Interviewer: The target is a periplasmic divalent cation tolerance protein from Stakelama: MSDTMMLVHTTFPDAATAKAVARELVEARFAACANVMAPCQSIYHWQDGIAEDPEVPVLFKTAIPLTDRLCARLTALHPYDVPVIEHWIAHAAPPAIAWVHASTGA

The starting binder is a nanobody, numbered sequentially along its chain: QVQLQESGGGLVQAGGSLRLSCAASGTDISLATAGWYRQAPGKEREFVATINTRDIIIYADSVKGRFTISRDNAKNTVYLQMNSLKPEDTAVYYCAVLDSESRLRKYWGQGTQVTVSS

Predicted complex (target, then binder):
Amino acid sequence: MSDTMMLVHTTFPDAATAKAVARELVEARFAACANVMAPCQSIYHWQDGIAEDPEVPVLFKTAIPLTDRLCARLTALHPYDVPVIEHWIAHAAPPAIAWVHASTGA
Amino acid sequence: QVQLQESGGGLVQAGGSLRLSCAASGTDISLATAGWYRQAPGKEREFVATINTRDIIIYADSVKGRFTISRDNAKNTVYLQMNSLKPEDTAVYYCAVLDSESRLRKYWGQGTQVTVSS
């Protein structure tokens, strides 16, 4: 049995849009779970200076084979024009992996 | 200088309809993600609907099937058609725009009051 899953991470401009997109993706079984996190402060280059804005991070847990489909759908739904969406492989105990596969149908 | 002006609010009986408008200046609405949010007294501002630059629309569950967001690029205006209104829809409705040049900056209108009587 594989011991890996995919973690997919992005940030949203506010909690309400984060929750709406996260709910849609979990309901459609693109992900087993979405952790909508506490707001963070994003610090970045903007117009020859440094800007700071609040964002809401979301971490999705999904099966490896669903990675491309989840990222594509997330990009389509995302309120940002060019969202940053990162993903990486994680290891977990067999019951967690089984739950991810059962929840996504993968 | 992005400016957003909401209009179309008012008092309506339950089951009625209203159409909110958000006229934008200083940004091209066809190139921006636009949305509607609302805030009832003593509550946090909540998401109602967005339309992104790819024309994908997301609604809050509480308004699905009753509200419709749209935009008119020729008038640089975003709309919210609100049908089958309920007393729970009573709130100040705010237009918001996420300009493509301002990747993270959100601009807000001043809001328009919607009151639904039972």
């Amino acid at each position: 049995m594989s011991d890996t899953m995919m973690l997919v991470h992005t940030t949203f401009p506010d909690a309400a849009t984060a929750k709406a997109v996260a709910r849609e993706l979990v309901e459609a079984r693109f992900a087993a779970c979405a952790n909508v996190m506490a707001p963070c402060q994003s610090i970045y280059h903007w117009q020859d200076g440094i800007a700071e804005d609040p964002e809401v991070p979301v971490l999705f847990k999904t099966a490896i084979p669903l990675t491309d489909r989840l990222c594509a759908r997330l990009t389509a739904l995302h309120p940002y024009d060019v969202p940053v969406i990162e993903h990486w492989i994680a290891h977990a105990a067999p019951p967690a992996i089984a739950w991810v596969h059962a929840s996504t149908g993968a | 200088q992005v400016q957003l002006q909401e209009s179309g609010g008012g008092l309506v009986q339950a089951g009625g309809s209203l159409r909110l408008s958000c006229a934008a200046s200083g940004t091209d609405i066809s190139l921006a993600t636009a949305g509607w949010y609302r805030q009832a007294p003593g509550k946090e501002r909540e998401f109602v609907a967005t339309i992104n630059t790819r024309d994908i629309i997301i609604y809050a569950d509480s308004v699905k099937g009753r509200f419709t967001i749209s935009r008119d690029n020729a008038k640089n205006t975003v709309y919210l058609q609100m049908n089958s209104l309920k007393p729970e829809d009573t709130a100040v409705y705010y237009c918001a725009v996420l300009d493509s040049e301002s990747r993270l900056r959100k601009y807000w209108g001043q809001g328009t009051q919607v009151t639904v009587s039972s």

What does the site look like?

Designer: The target offers a helical patch around Ala20, Val21 and Leu77, a loop from His78 to Val82, another bearing Pro13 and Asp14, and a flank with Tyr44, Trp46 and Asp53. All structures and binding effects here are model predictions, so experiments might show something different.

Interviewer: What happens with p.Ser102Asn/p.Leu104His, in the binder's CDR3 loop?

Designer: It comes out ahead in the prediction and becomes the template for further mutations. The starting binder has no reliable placement. Now its Asn102 hydrogen-bonds to target Tyr44 and touches Trp46, while its His104 lies against target Tyr44 and Asp53 and hydrogen-bonds to Glu55. Polar groups may suit this flank, though neither mutation can take sole credit.

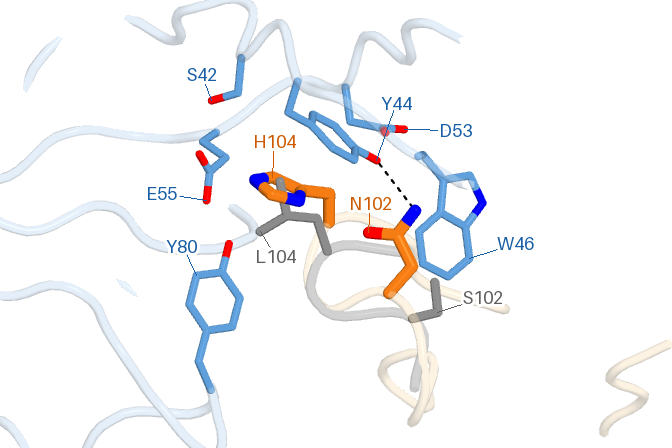
The p.Ser102Asn/p.Leu104His mutations, with old side chains gray, new ones orange, and target residues including Tyr44, Trp46 and Glu55 blue. In every panel, a dashed line is a polar contact in that particular model; the description keeps to bonds found in a majority of the models.

Interviewer: And p.Arg103Pro/p.Arg105Ser, in the same loop?

Designer: That is predicted to destabilize the complex. In the template, Arg103 touches target Tyr80 and hydrogen-bonds to the Val82 backbone, while Arg105 forms a salt bridge with target Asp53. Neither replacement offers that reach or charge, which may explain why the variant cannot be placed confidently.

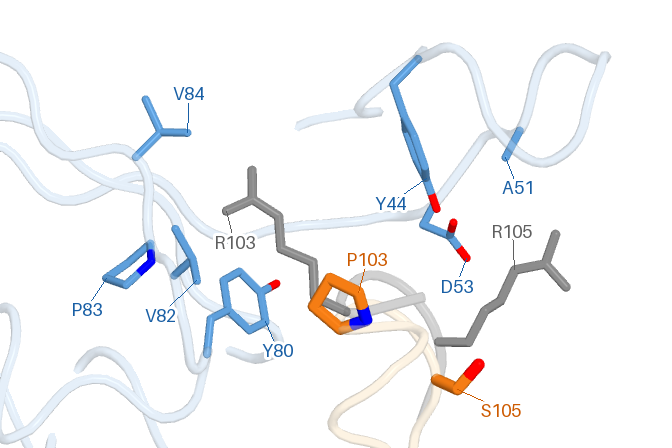
The p.Arg103Pro/p.Arg105Ser mutations near target Asp53, Tyr80 and Val82.

Interviewer: What about p.Leu98Thr/p.Lys106Gln, also in CDR3?

Designer: The prediction puts it ahead, making it the template. Binder Thr98 keeps leucine's contacts with target Pro13 and Tyr80, but not Pro79. Binder Gln106 trades a salt bridge with target Asp14 for a hydrogen bond, and rests against Pro13 too. Shorter polar side chains may fit better here, although contacts elsewhere also rearrange.

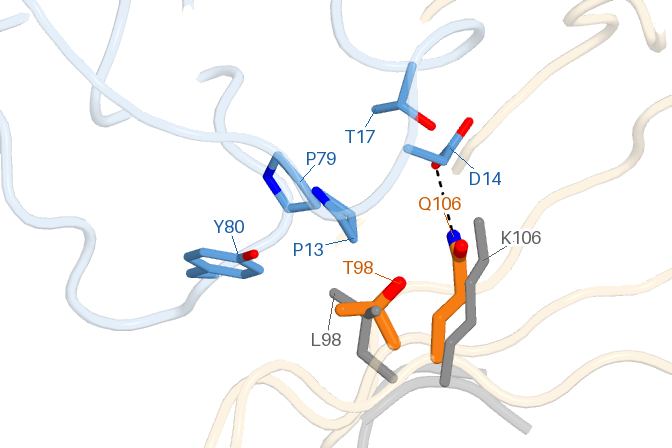
The p.Leu98Thr/p.Lys106Gln mutations beside target Pro13, Asp14 and Tyr80.

Interviewer: How does p.Asn52Trp/p.Ile58Thr fare in CDR2?

Designer: It falls far behind in the prediction, with no dependable pose. The template's Asn52 hydrogen-bonds to the target backbone at Ala76 and His78, and its Ile58 touches target Leu77. Tryptophan probably crowds that backbone, while threonine offers less nonpolar surface.

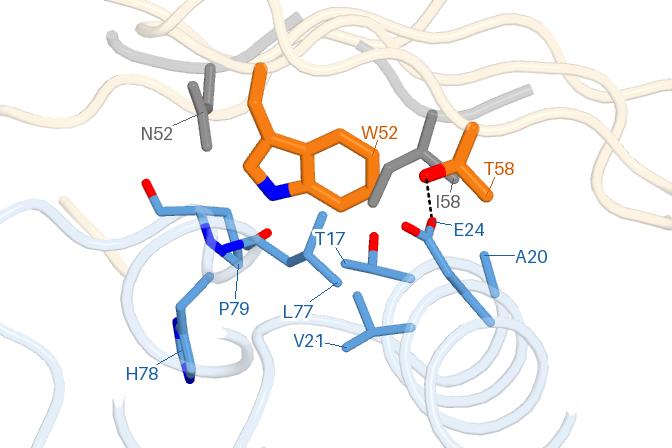
The p.Asn52Trp/p.Ile58Thr mutations with target Leu77, His78 and Pro79.

Interviewer: And p.Ile56Thr/p.Ile58Phe, in that same loop?

Designer: It is predicted to stabilize the complex greatly, and becomes the template. Binder Thr56 still touches target Ala76 and adds a hydrogen bond to its backbone. Where isoleucine at 58 reaches only target Leu77, phenylalanine also covers Ala20, Val21 and Glu24. A flat ring plausibly suits this largely nonpolar patch, but the two mutations' contributions cannot be separated.

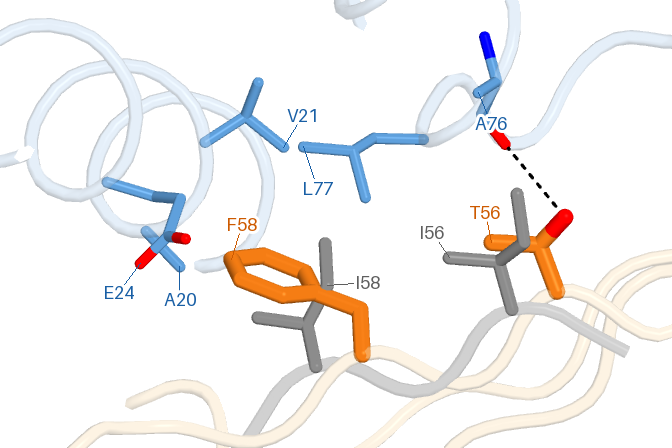
The p.Ile56Thr/p.Ile58Phe mutations with target Ala20, Val21, Glu24, Ala76 and Leu77.

Interviewer: What does p.Asn52Ser/p.Phe58Tyr do?

Designer: It comes out far behind in the prediction, and its placement is uncertain. Serine may be too short for asparagine's bonds to the target backbone, and tyrosine may push a hydroxyl into the patch that phenylalanine covers.

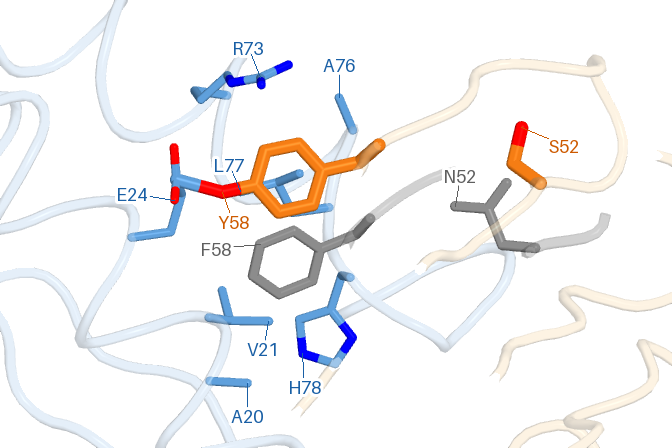
The p.Asn52Ser/p.Phe58Tyr mutations near target Val21, Ala76 and His78.

Interviewer: How about p.Arg54Asp/p.Gln106Thr, spanning CDR2 and CDR3?

Designer: Severe destabilization is predicted, with no trustworthy pose. The template's Arg54 hydrogen-bonds to the target backbone at Thr75, His78, Tyr80 and Asp81. Aspartate cannot donate such bonds and may repel Asp81, while threonine may fall short of glutamine's partner, target Asp14.

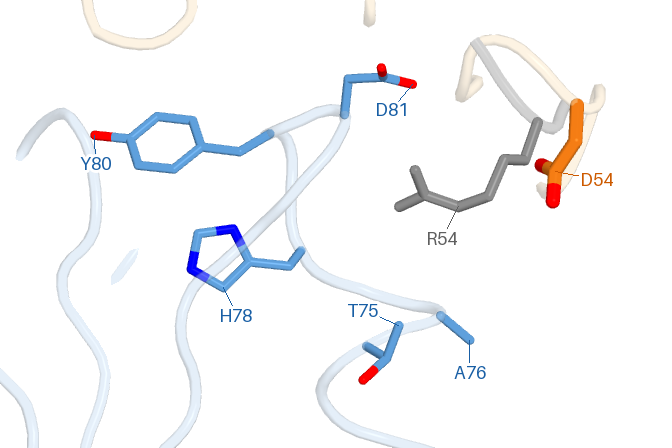
The p.Arg54Asp mutation beside target Thr75, His78, Tyr80 and Asp81.

Interviewer: And p.Arg54Tyr/p.Phe58Trp?

Designer: The variant trails far behind in the prediction and lacks a convincing placement. Tyrosine cannot reproduce arginine's fan of hydrogen bonds, and tryptophan may fit the helical patch less well than phenylalanine.

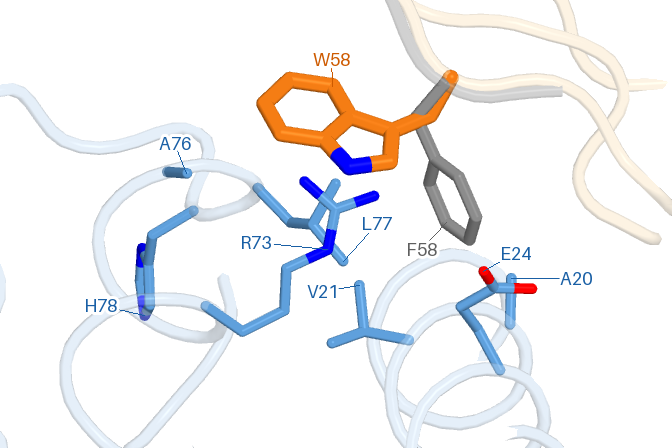
The p.Phe58Trp mutation near target Val21, Glu24 and Leu77, with the variant laid onto the template's pose.

Interviewer: What comes of p.Phe58Ser/p.Arg105Ser?

Designer: It is predicted to destabilize the complex greatly. The binder shifts, and its Ser58 meets target Ala76 instead of covering the helical patch. Its position 105 loses only a glancing contact with target Asp53, so I suspect the missing ring matters more.

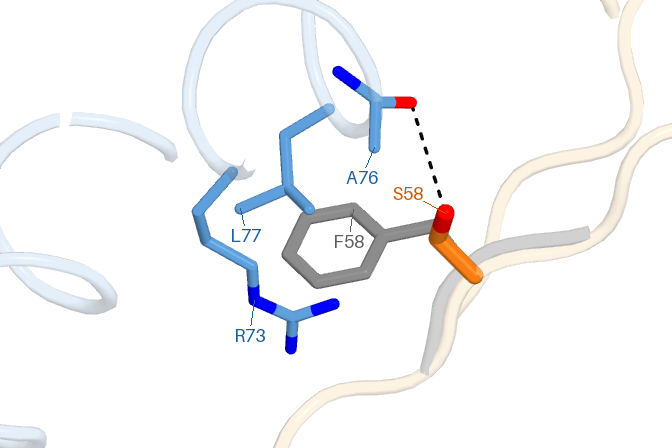
The p.Phe58Ser mutation near target Arg73, Ala76 and Leu77, with the template laid onto the new pose.

Interviewer: What about p.Thr98Pro/p.Arg103Pro?

Designer: That lands far behind in the prediction. In the current template, Arg103 touches target Trp46 and Ala51 and pairs with Asp53. In a shifted pose, binder Pro103 meets target Val82 and Val84 instead, while Pro98 keeps target Tyr80 and adds Asp81. Prolines restrict the backbone and may reshape CDR3, besides costing it the salt bridge.

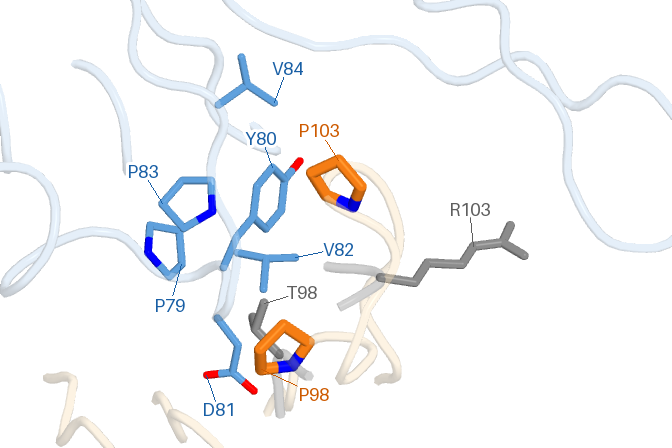
The p.Thr98Pro/p.Arg103Pro mutations near target Tyr80, Val82 and Val84, with the template laid onto the new pose.

Interviewer: And p.Thr53Ala/p.Arg54Lys, in CDR2?

Designer: A large loss of stability is predicted. Alanine drops threonine's hydrogen bond to target Asp81, and lysine merely grazes that residue, making none of arginine's backbone bonds. Binder Asn52 and Thr56 lose bonds too. Positive charge alone seems insufficient at 54.

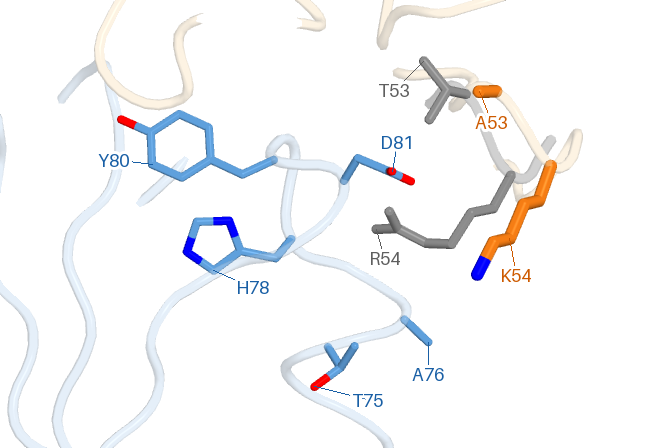
The p.Thr53Ala/p.Arg54Lys mutations with target Thr75, His78 and Asp81.

Interviewer: How does p.Thr33Leu/p.Ser100Ala do, in CDR1 and CDR3?

Designer: It comes out far behind in the prediction, without a reliable pose. The template's Thr33 hydrogen-bonds to the backbone of target Pro79, and its Ser100 rests against target Asp81. Both hydroxyls disappear, and leucine may be too bulky so near the target loop.

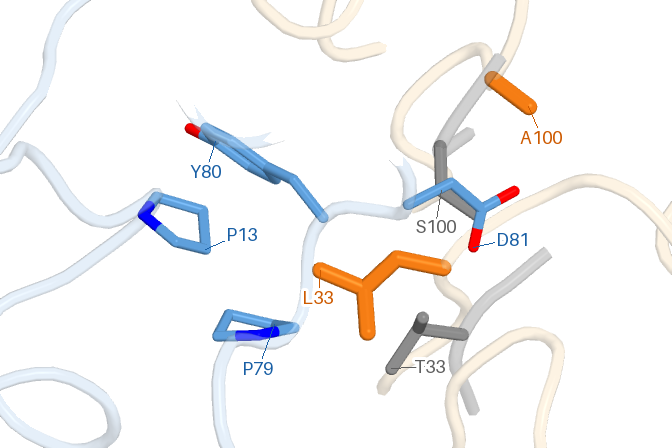
The p.Thr33Leu/p.Ser100Ala mutations beside target Pro79, Tyr80 and Asp81.

Interviewer: What happens with p.Thr53Arg/p.Asn102Trp?

Designer: The complex is predicted to be much less stable. Binder Arg53 replaces a hydrogen bond to target Asp81 with a salt bridge, and Trp102 keeps target Trp46 while adding Val82. Those gains don't explain the result, but binder Asn52 loses its backbone bonds, suggesting that the added bulk unseats CDR2.

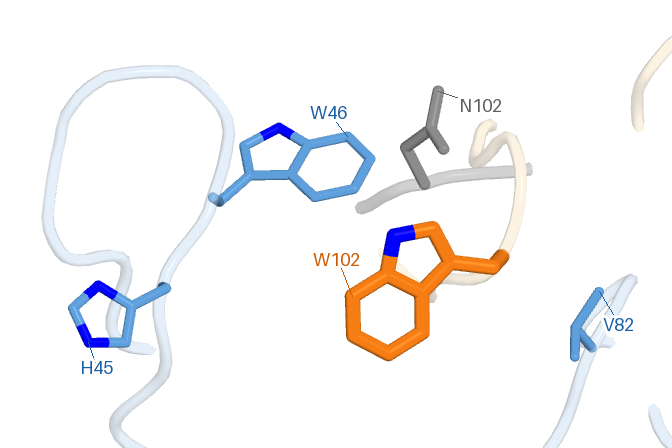
The p.Asn102Trp mutation near target His45, Trp46 and Val82, with the template laid onto the new pose.

Interviewer: And p.Arg54Gly/p.Gln106Arg?

Designer: The prediction leaves it far behind. Binder Arg106 forms a salt bridge with target Asp14 in place of glutamine's hydrogen bond, but Gly54 makes no lasting contact, and neighbouring CDR2 bonds vanish. The new charge pair apparently cannot make up for that network.

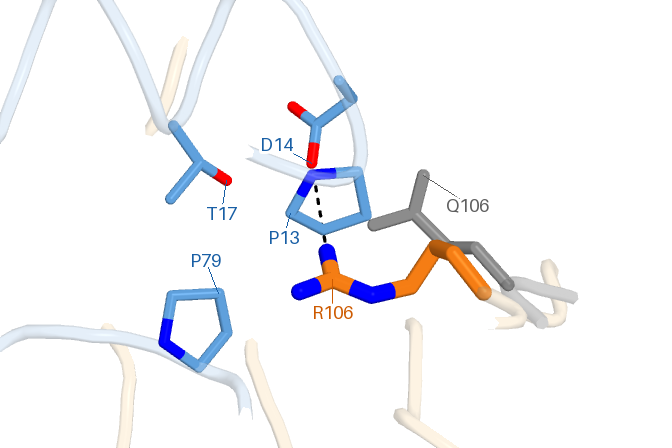
The p.Gln106Arg mutation beside target Pro13, Asp14 and Thr17.

Interviewer: What about p.Phe58Trp/p.Glu101Lys?

Designer: It is predicted to destabilize the complex sharply. Tryptophan touches the same target residues as phenylalanine, and CDR3 position 101 goes from brushing target Asp81 to lying against Trp46. These contacts give no clear explanation, though binder Phe47 loses some packing and Thr56 its hydrogen bond.

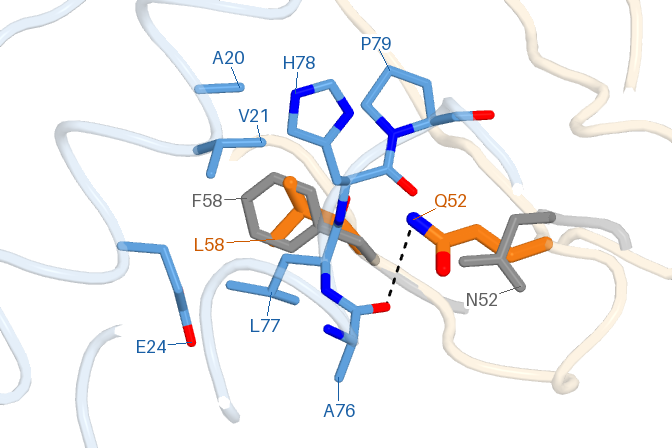
The p.Asn52Gln/p.Phe58Leu mutations near target Val21, Ala76 and His78.

Interviewer: How does p.Asn52Gln/p.Phe58Leu compare with the template?

Designer: It comes out far behind in the prediction, and cannot be placed with confidence. Glutamine keeps asparagine's amide, but its extra length may misalign the bonds to the target backbone. Leucine remains nonpolar but lacks phenylalanine's broad face.

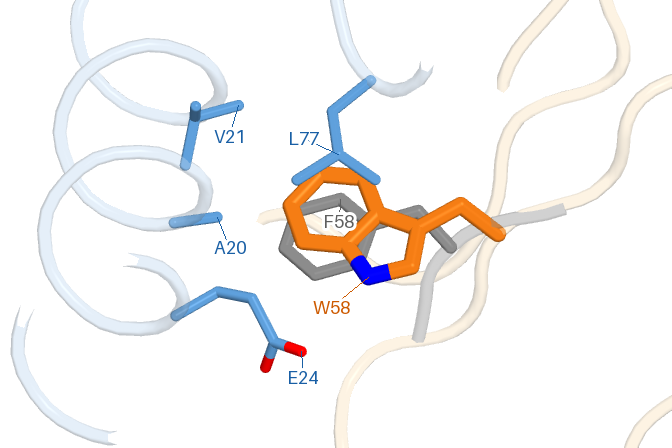
The p.Phe58Trp mutation with target Ala20, Val21, Glu24 and Leu77.

Interviewer: And p.Phe58Ile/p.Asn102Leu?

Designer: Strong destabilization is predicted. Binder Ile58 reaches only target Leu77, giving up the rest of the helical patch, and Leu102 loses asparagine's steady contact with target Trp46. Being hydrophobic seems not to be enough without the matching shape.

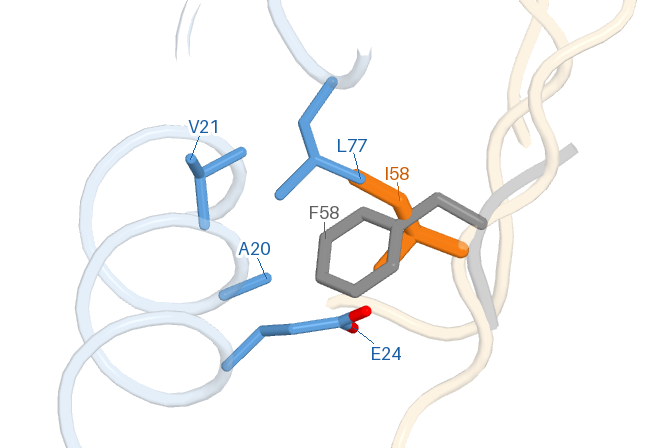
The p.Phe58Ile mutation with target Ala20, Val21, Glu24 and Leu77.

Interviewer: Which design is best overall?

Designer: The template carrying p.Ile56Thr/p.Ile58Phe/p.Leu98Thr/p.Ser102Asn/p.Leu104His/p.Lys106Gln, which has a confidently modelled interface and comes out far ahead of the start in the prediction.

Its sequence is: QVQLQESGGGLVQAGGSLRLSCAASGTDISLATAGWYRQAPGKEREFVATINTRDTIFYADSVKGRFTISRDNAKNTVYLQMNSLKPEDTAVYYCAVTDSENRHRQYWGQGTQVTVSS

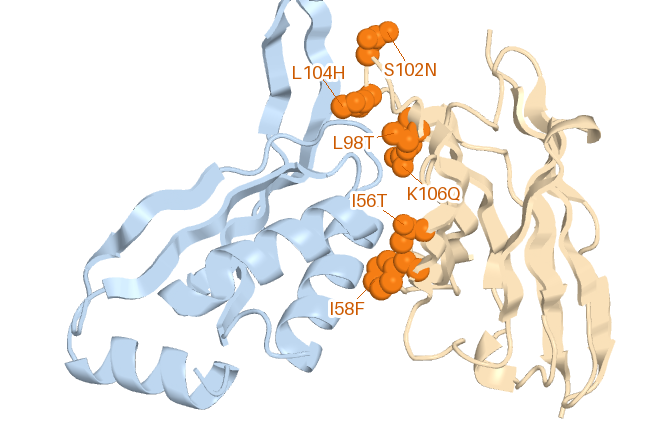
The whole final complex, with the target pale blue, the binder pale orange and side chains that differ from the start as orange spheres.

Interviewer: So what does this target want from a binder?

Designer: The predictions favor a CDR2 that combines hydrogen bonding with a fitted ring. Binder Asn52, Arg54 and Thr56 bond to the target backbone between Thr75 and Asp81, Thr53 bonds to target Asp81, and Phe58 covers the helical patch. CDR1's Thr33 adds a backbone bond at target Pro79.

In CDR3, they favor modest polar side chains at 98, 102, 104 and 106, with Arg103 reaching target Asp53. In the framework, where no mutations are tested, Tyr37 and Phe47 lie against the target helix around Ala16, while Glu44 and Lys64 pair with target Lys19 and Glu24.

Variants fall behind when they replace binder Asn52 or Arg54, exchange Phe58 for something smaller, larger or more polar, or put proline in CDR3. Since the mutations come in pairs, each single-position preference is an inference. Overall, the predictions favor preserving the bonds to the target backbone over adding bulk or new salt bridges.